# Fitting a helical minibinder to a bacterial Rieske domain

The target, a bacterial Rieske domain-containing protein: MTENNEIIRIQIPDDLLTYGIACITFEEQDIVILSHDNEYRAIERWCPHEDGDLGEGLMFGKHIKCPIHGYIFELDKGQCLNQLNMRAQIYEVEIDSQELILRKIA

The starting binder, 78 residues long: PSEAMRRLAERLIERALEFWSDQIERYGGEEIARRLKEFLRERLEETDYDNWTVSRLEDYLVEAAREFFQRVEAAARQ

The site spans the target's strand residues F60, H63, K65 and I72, with nearby loops supplying D37, K62, L81 and N82. The binder meets it with helices 1 and 3. Every structure and binding effect here is computed, and none is measured.

## The edges of the site

Round 1 makes D22T and Q23P. Binder D22 forms a salt bridge with target K65, and Q23 rests on target N82. With both edits, the complex is predicted to form far less readily. T22 only grazes the target and P23 makes no lasting contact, so the lost interactions may be to blame.

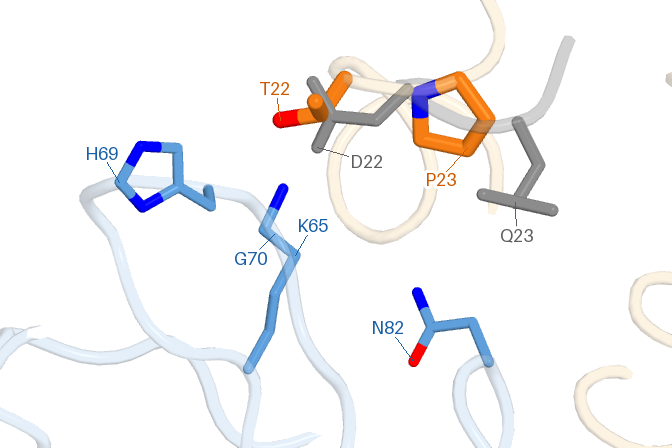
D22T and Q23P near target K65, H69, G70 and N82, with old side chains gray, new ones orange and target residues blue. Only one of the repeated predictions is pictured each time, with dashes for its possible hydrogen bonds; only those that persist from model to model count as bonds in the text.

Round 2 tries E58K and Q70V. E58 lies against target F60 and hydrogen-bonds to the backbone of target G61, while Q70 has no stable partner. Per the model, the pair probably lowers affinity sharply. No reliable pose emerges. Reversing a charge at the interface is a plausible cause, but it isn't tested alone.

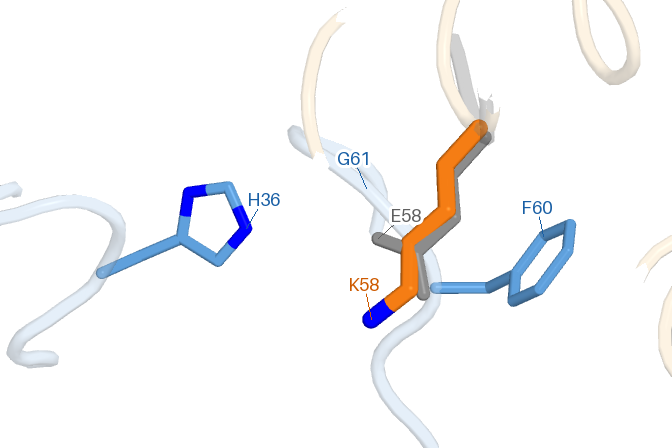
E58K, overlaid on the earlier pose, near target H36, F60 and G61.

Round 3 modifies the binder through R26K, where the arginine has no regular target contact. Predicted affinity holds steady. Lysine keeps the charge and finds no partner either, and the starting design remains the running best.

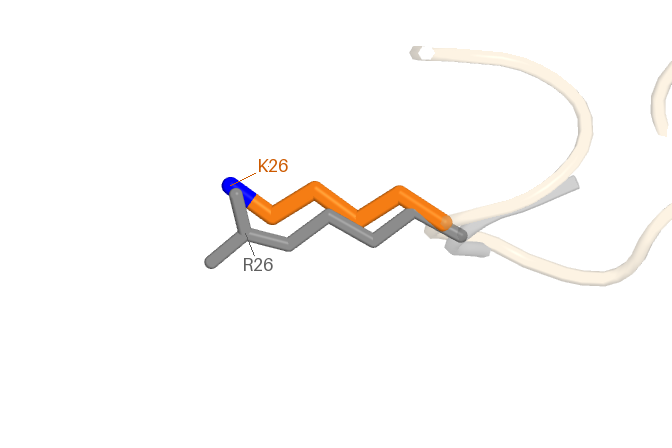
R26K, with no target residue close enough to draw.

## Around target F60 and H63

Round 4 brings V62S and E73D. V62 sits against target F60 and H63, and E73 has no steady contact. The pair likely makes a tighter binder and is carried forward. S62 hydrogen-bonds to target H63 and the F60 backbone, while binder L61 gains contact with F60. A small hydroxyl may suit these polar groups, though D73's share is unknown.

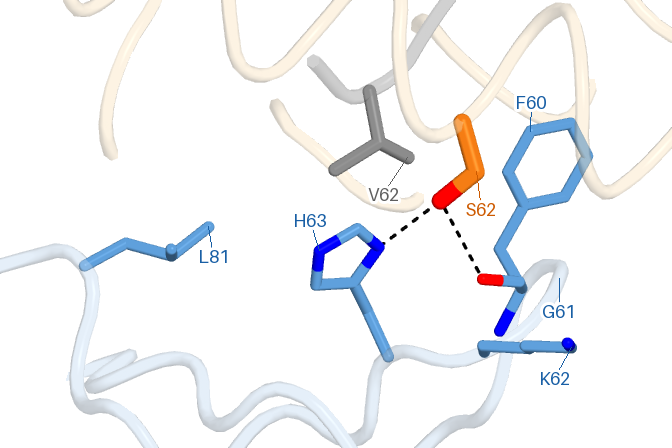
V62S beside target F60, G61, K62 and H63.

Round 5 combines W20F, Q23P and R66H. W20 touches target I72 and L81, Q23 now hydrogen-bonds to target N82, and R66 leans on L81. The edited complex is expected to form more readily, and all three stay.

F20 adds target F60 and H63 to its neighbours, P23 settles on I72, and H66 hydrogen-bonds to target H63 and Q79. Binder D22 loses its salt bridge, but the broader packing may compensate.

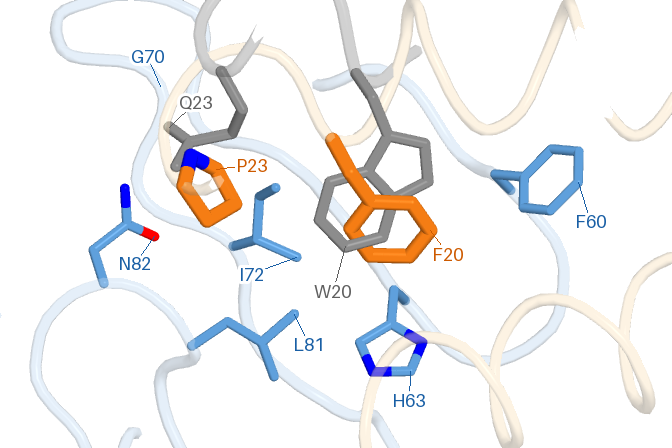
W20F and Q23P among target F60, H63, I72, L81 and N82.

Round 6 tests A16Y and D59Q. A16 touches target F60, and D59 hydrogen-bonds to target H36 near the like-charged target D37. The model suggests a steep drop in affinity. Q59 loses the H36 bond. Y16 still meets F60, but binder F20 and L61 no longer do, perhaps because tyrosine crowds them out.

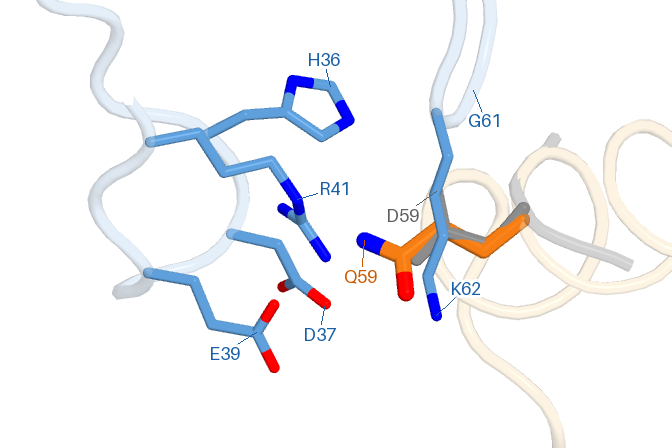
D59Q near target H36, D37 and K62.

Round 7 introduces F20M, R26H and S62P. F20 nestles among target F60, H63, I72 and L81, while R26 and S62 hydrogen-bond to the backbones of target N82 and K62, respectively. Predicted affinity falls a long way. M20 just brushes I72, and both bonds vanish. Any of these losses could matter.

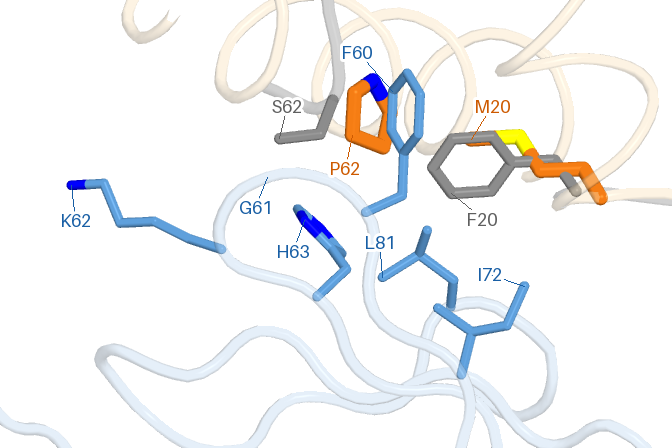
S62P and F20M near target F60, K62, H63, I72 and L81.

Round 8 makes F20W alone, in that same hydrophobic patch. It likely gives a looser binder than the running best. Tryptophan reaches target H63, I72 and L81 but misses F60, and binder F69 leaves L81. The smaller ring seems to fit better, supporting a role for W20F in round 5.

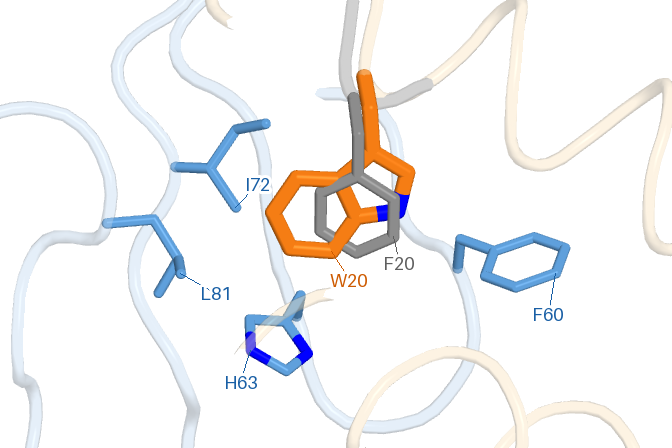
F20W among target F60, H63, I72 and L81.

Round 9 replaces the same well-packed ring through F20P. The complex is predicted to form much less readily, with no dependable pose. Proline removes the aromatic surface and a backbone hydrogen-bond donor, probably hurting both packing and helix 1.

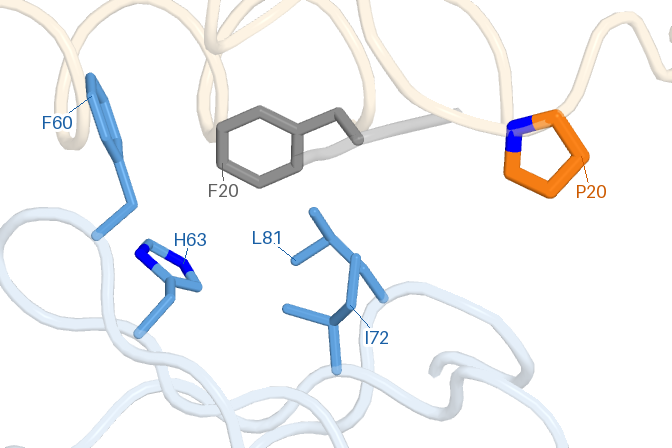
F20P, overlaid on the earlier pose, among target F60, H63, I72 and L81.

Round 10 groups A16K, E18Q and E58M. A16 and E58 flank target F60, and E18 makes a backbone hydrogen bond with target K65. Per the model, affinity probably drops heavily. The pose is too uncertain for contacts to explain why, though position 16 again receives a much larger side chain.

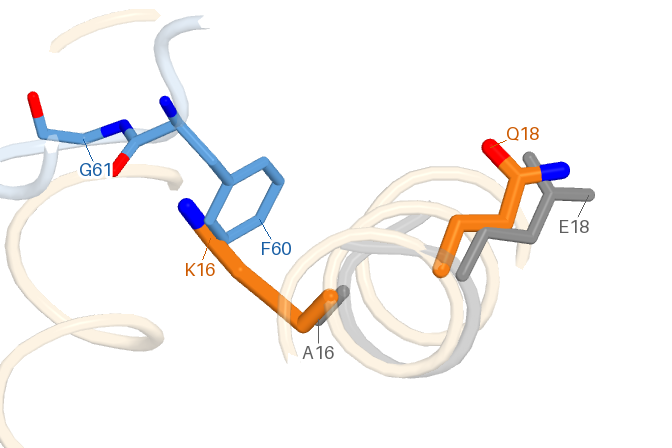
E18Q and A16K, overlaid on the earlier pose, with target F60 and G61.

Round 11 applies E58F, L61F and S62A. All three original residues touch target F60, and S62 also bonds to the target K62 backbone. Computed affinity falls sharply. The replacements keep touching F60, but alanine lacks the hydroxyl, and binder F20 loses target H63. Extra aromatic bulk may disturb an already close fit.

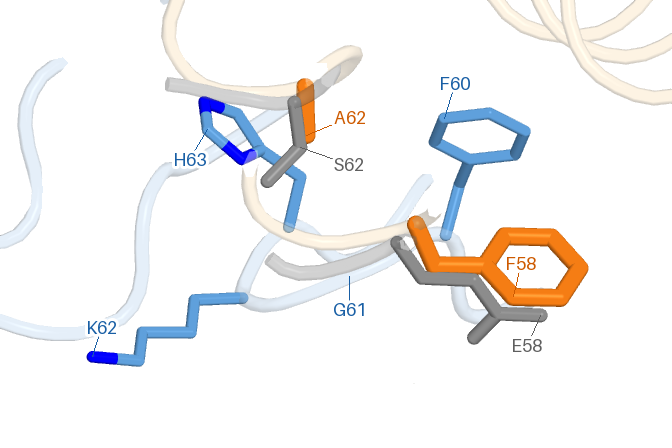
S62A and E58F near target F60, G61, K62 and H63.

## From target H36 across to N82

Round 12 makes E18D, D59E and F69R. E18 bonds to target K65, D59 bonds to target H36, and F69 covers target L81. Together they likely make a much looser binder. The pose shifts and those interactions fade, while E59 stays near the negative target D37. Repulsion and lost hydrophobic contact could both contribute.

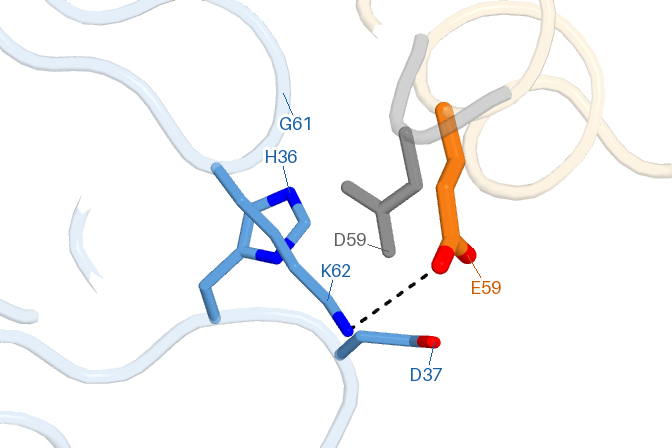
D59E near target H36, D37 and K62.

Round 13 tries F19W, L61V and S62N. F19 spreads across target L58, M59, F60, H63, I64, K65 and I72, while L61 and S62 adjoin F60. The complex is expected to form far less readily, and the model cannot place the binder with confidence. Tryptophan may be too big for F19's space, although the other edits cloud that reading.

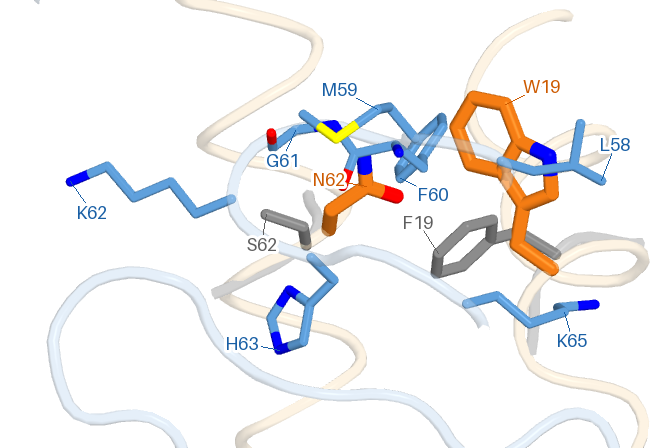
F19W and S62N, overlaid on the earlier pose, near target L58, F60, H63 and K65.

Round 14 pairs D59S with Q70V. D59 bonds to target H36 beside D37, and Q70 now bonds to target Q79. The model indicates that the pair probably boosts affinity, so it joins the running best. S59 keeps the H36 bond without the negative charge, and binder S55 and E58 also reach H36. V70 only skims target Q79 and L84. Relieving repulsion might help, but neither edit is isolated.

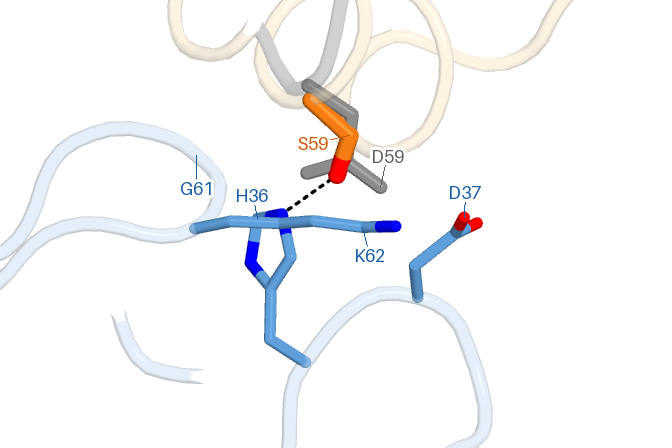
D59S near target H36, D37 and K62.

Round 15 brings S62P and E63D. S62 hydrogen-bonds to target H63 and the K62 backbone, and E63 forms a salt bridge with K62. Predicted affinity falls steeply. The bridge survives, but the serine's bonds go and binder F20 leaves target F60 and H63. Proline may distort helix 3.

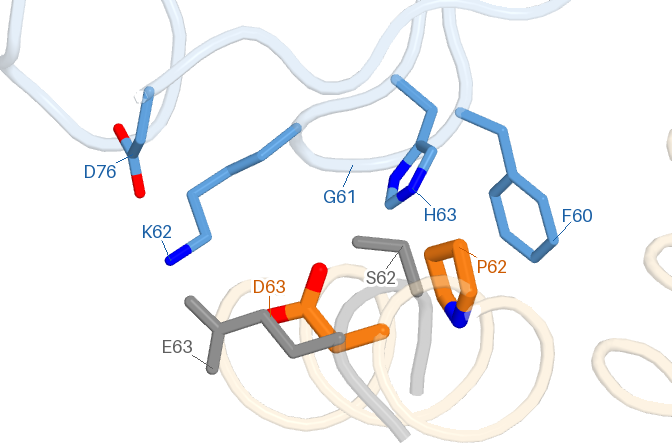
S62P and E63D near target F60, K62, H63 and D76.

Round 16 tests R15I and Y27I. R15 rests on target F60, and Y27 grazes target L81. The result is likely neither tighter nor looser, and the edits are not kept. I15 preserves the F60 contact, and I27 gives up very little, suggesting some tolerance here.

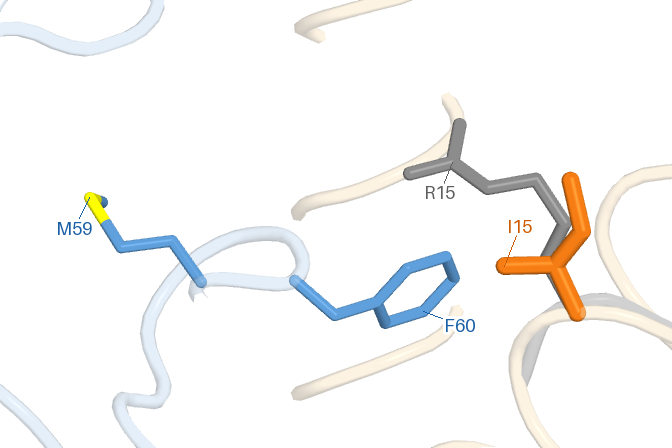
R15I beside target M59 and F60.

Round 17 makes D22T alone. By now D22 only brushes target H69, G70 and N82. The complex is predicted to form more readily, and this becomes the running best. T22 hydrogen-bonds to N82 and the G70 backbone, and binder S21 gains a bond to target K65.

The running best now includes both edits that fared badly in round 1. Context seems decisive: this time there is no salt bridge to sacrifice.

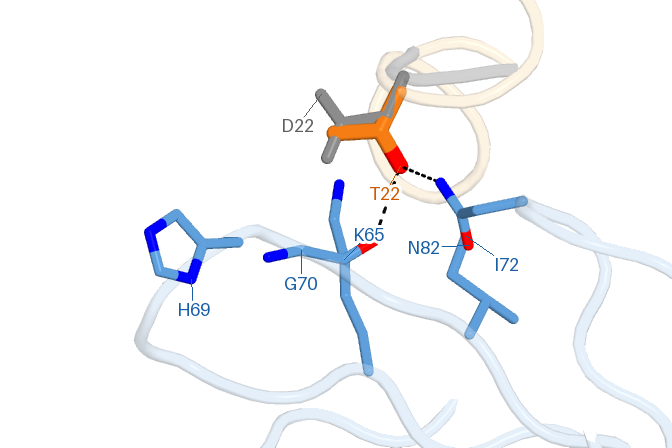
D22T near target K65, G70 and N82.

Round 18 applies S59D, where serine bonds to target H36 and touches K62. Per the model, affinity probably stays about the same, so serine remains. Aspartate keeps the H36 bond despite neighbouring target D37. Charge relief therefore looks like a weak explanation for round 14, whose gain the contacts leave unexplained.

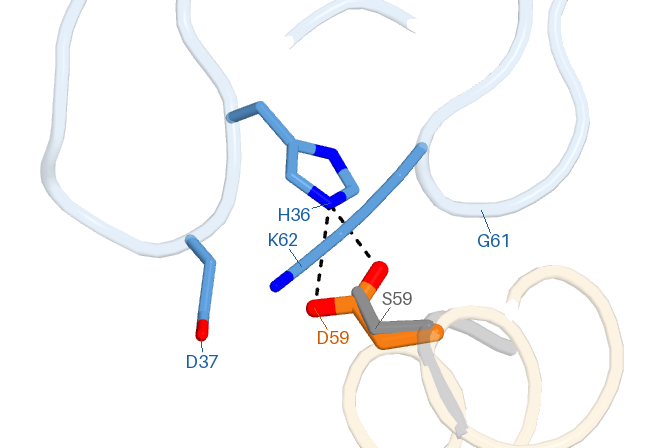
S59D near target H36, D37 and K62.

## The whole interface

The overall best comes from round 17 and carries W20F, D22T, Q23P, D59S, V62S, R66H, Q70V and E73D. It is predicted to bind far better than the start, with a confidently modelled interface.

Its sequence: PSEAMRRLAERLIERALEFFSTPIERYGGEEIARRLKEFLRERLEETDYDNWTVSRLESYLSEAAHEFFVRVDAAARQ

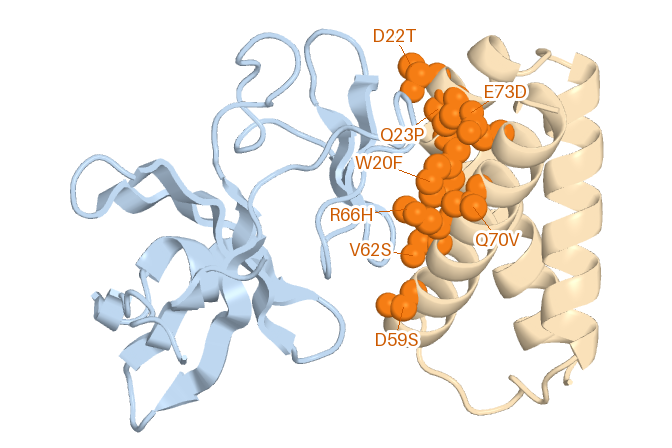
The final complex, with the target pale blue, the binder pale orange and side chains that differ from the start as orange spheres.

The predictions favor a hydrophobic centre, with binder F19 and F20 covering target F60, H63 and I72. At position 20, phenylalanine is preferred to tryptophan and strongly preferred to proline. Binder A16 and L61 add packing on target F60, as P23 does on I72 and F69 on L81.

Around that centre, they favor compact hydrogen-bonding side chains: binder T22 for target G70 and N82, S62 for the target K62 backbone, and H66 for target H63 and Q79. At binder position 59, serine and aspartate serve target H36 about equally.

Apart from proline at 20, the strongest warnings come from combined edits and are tentative. The predictions favor avoiding bulk at binder positions 16 and 19, longer side chains at 59, and replacements for E58 or S62.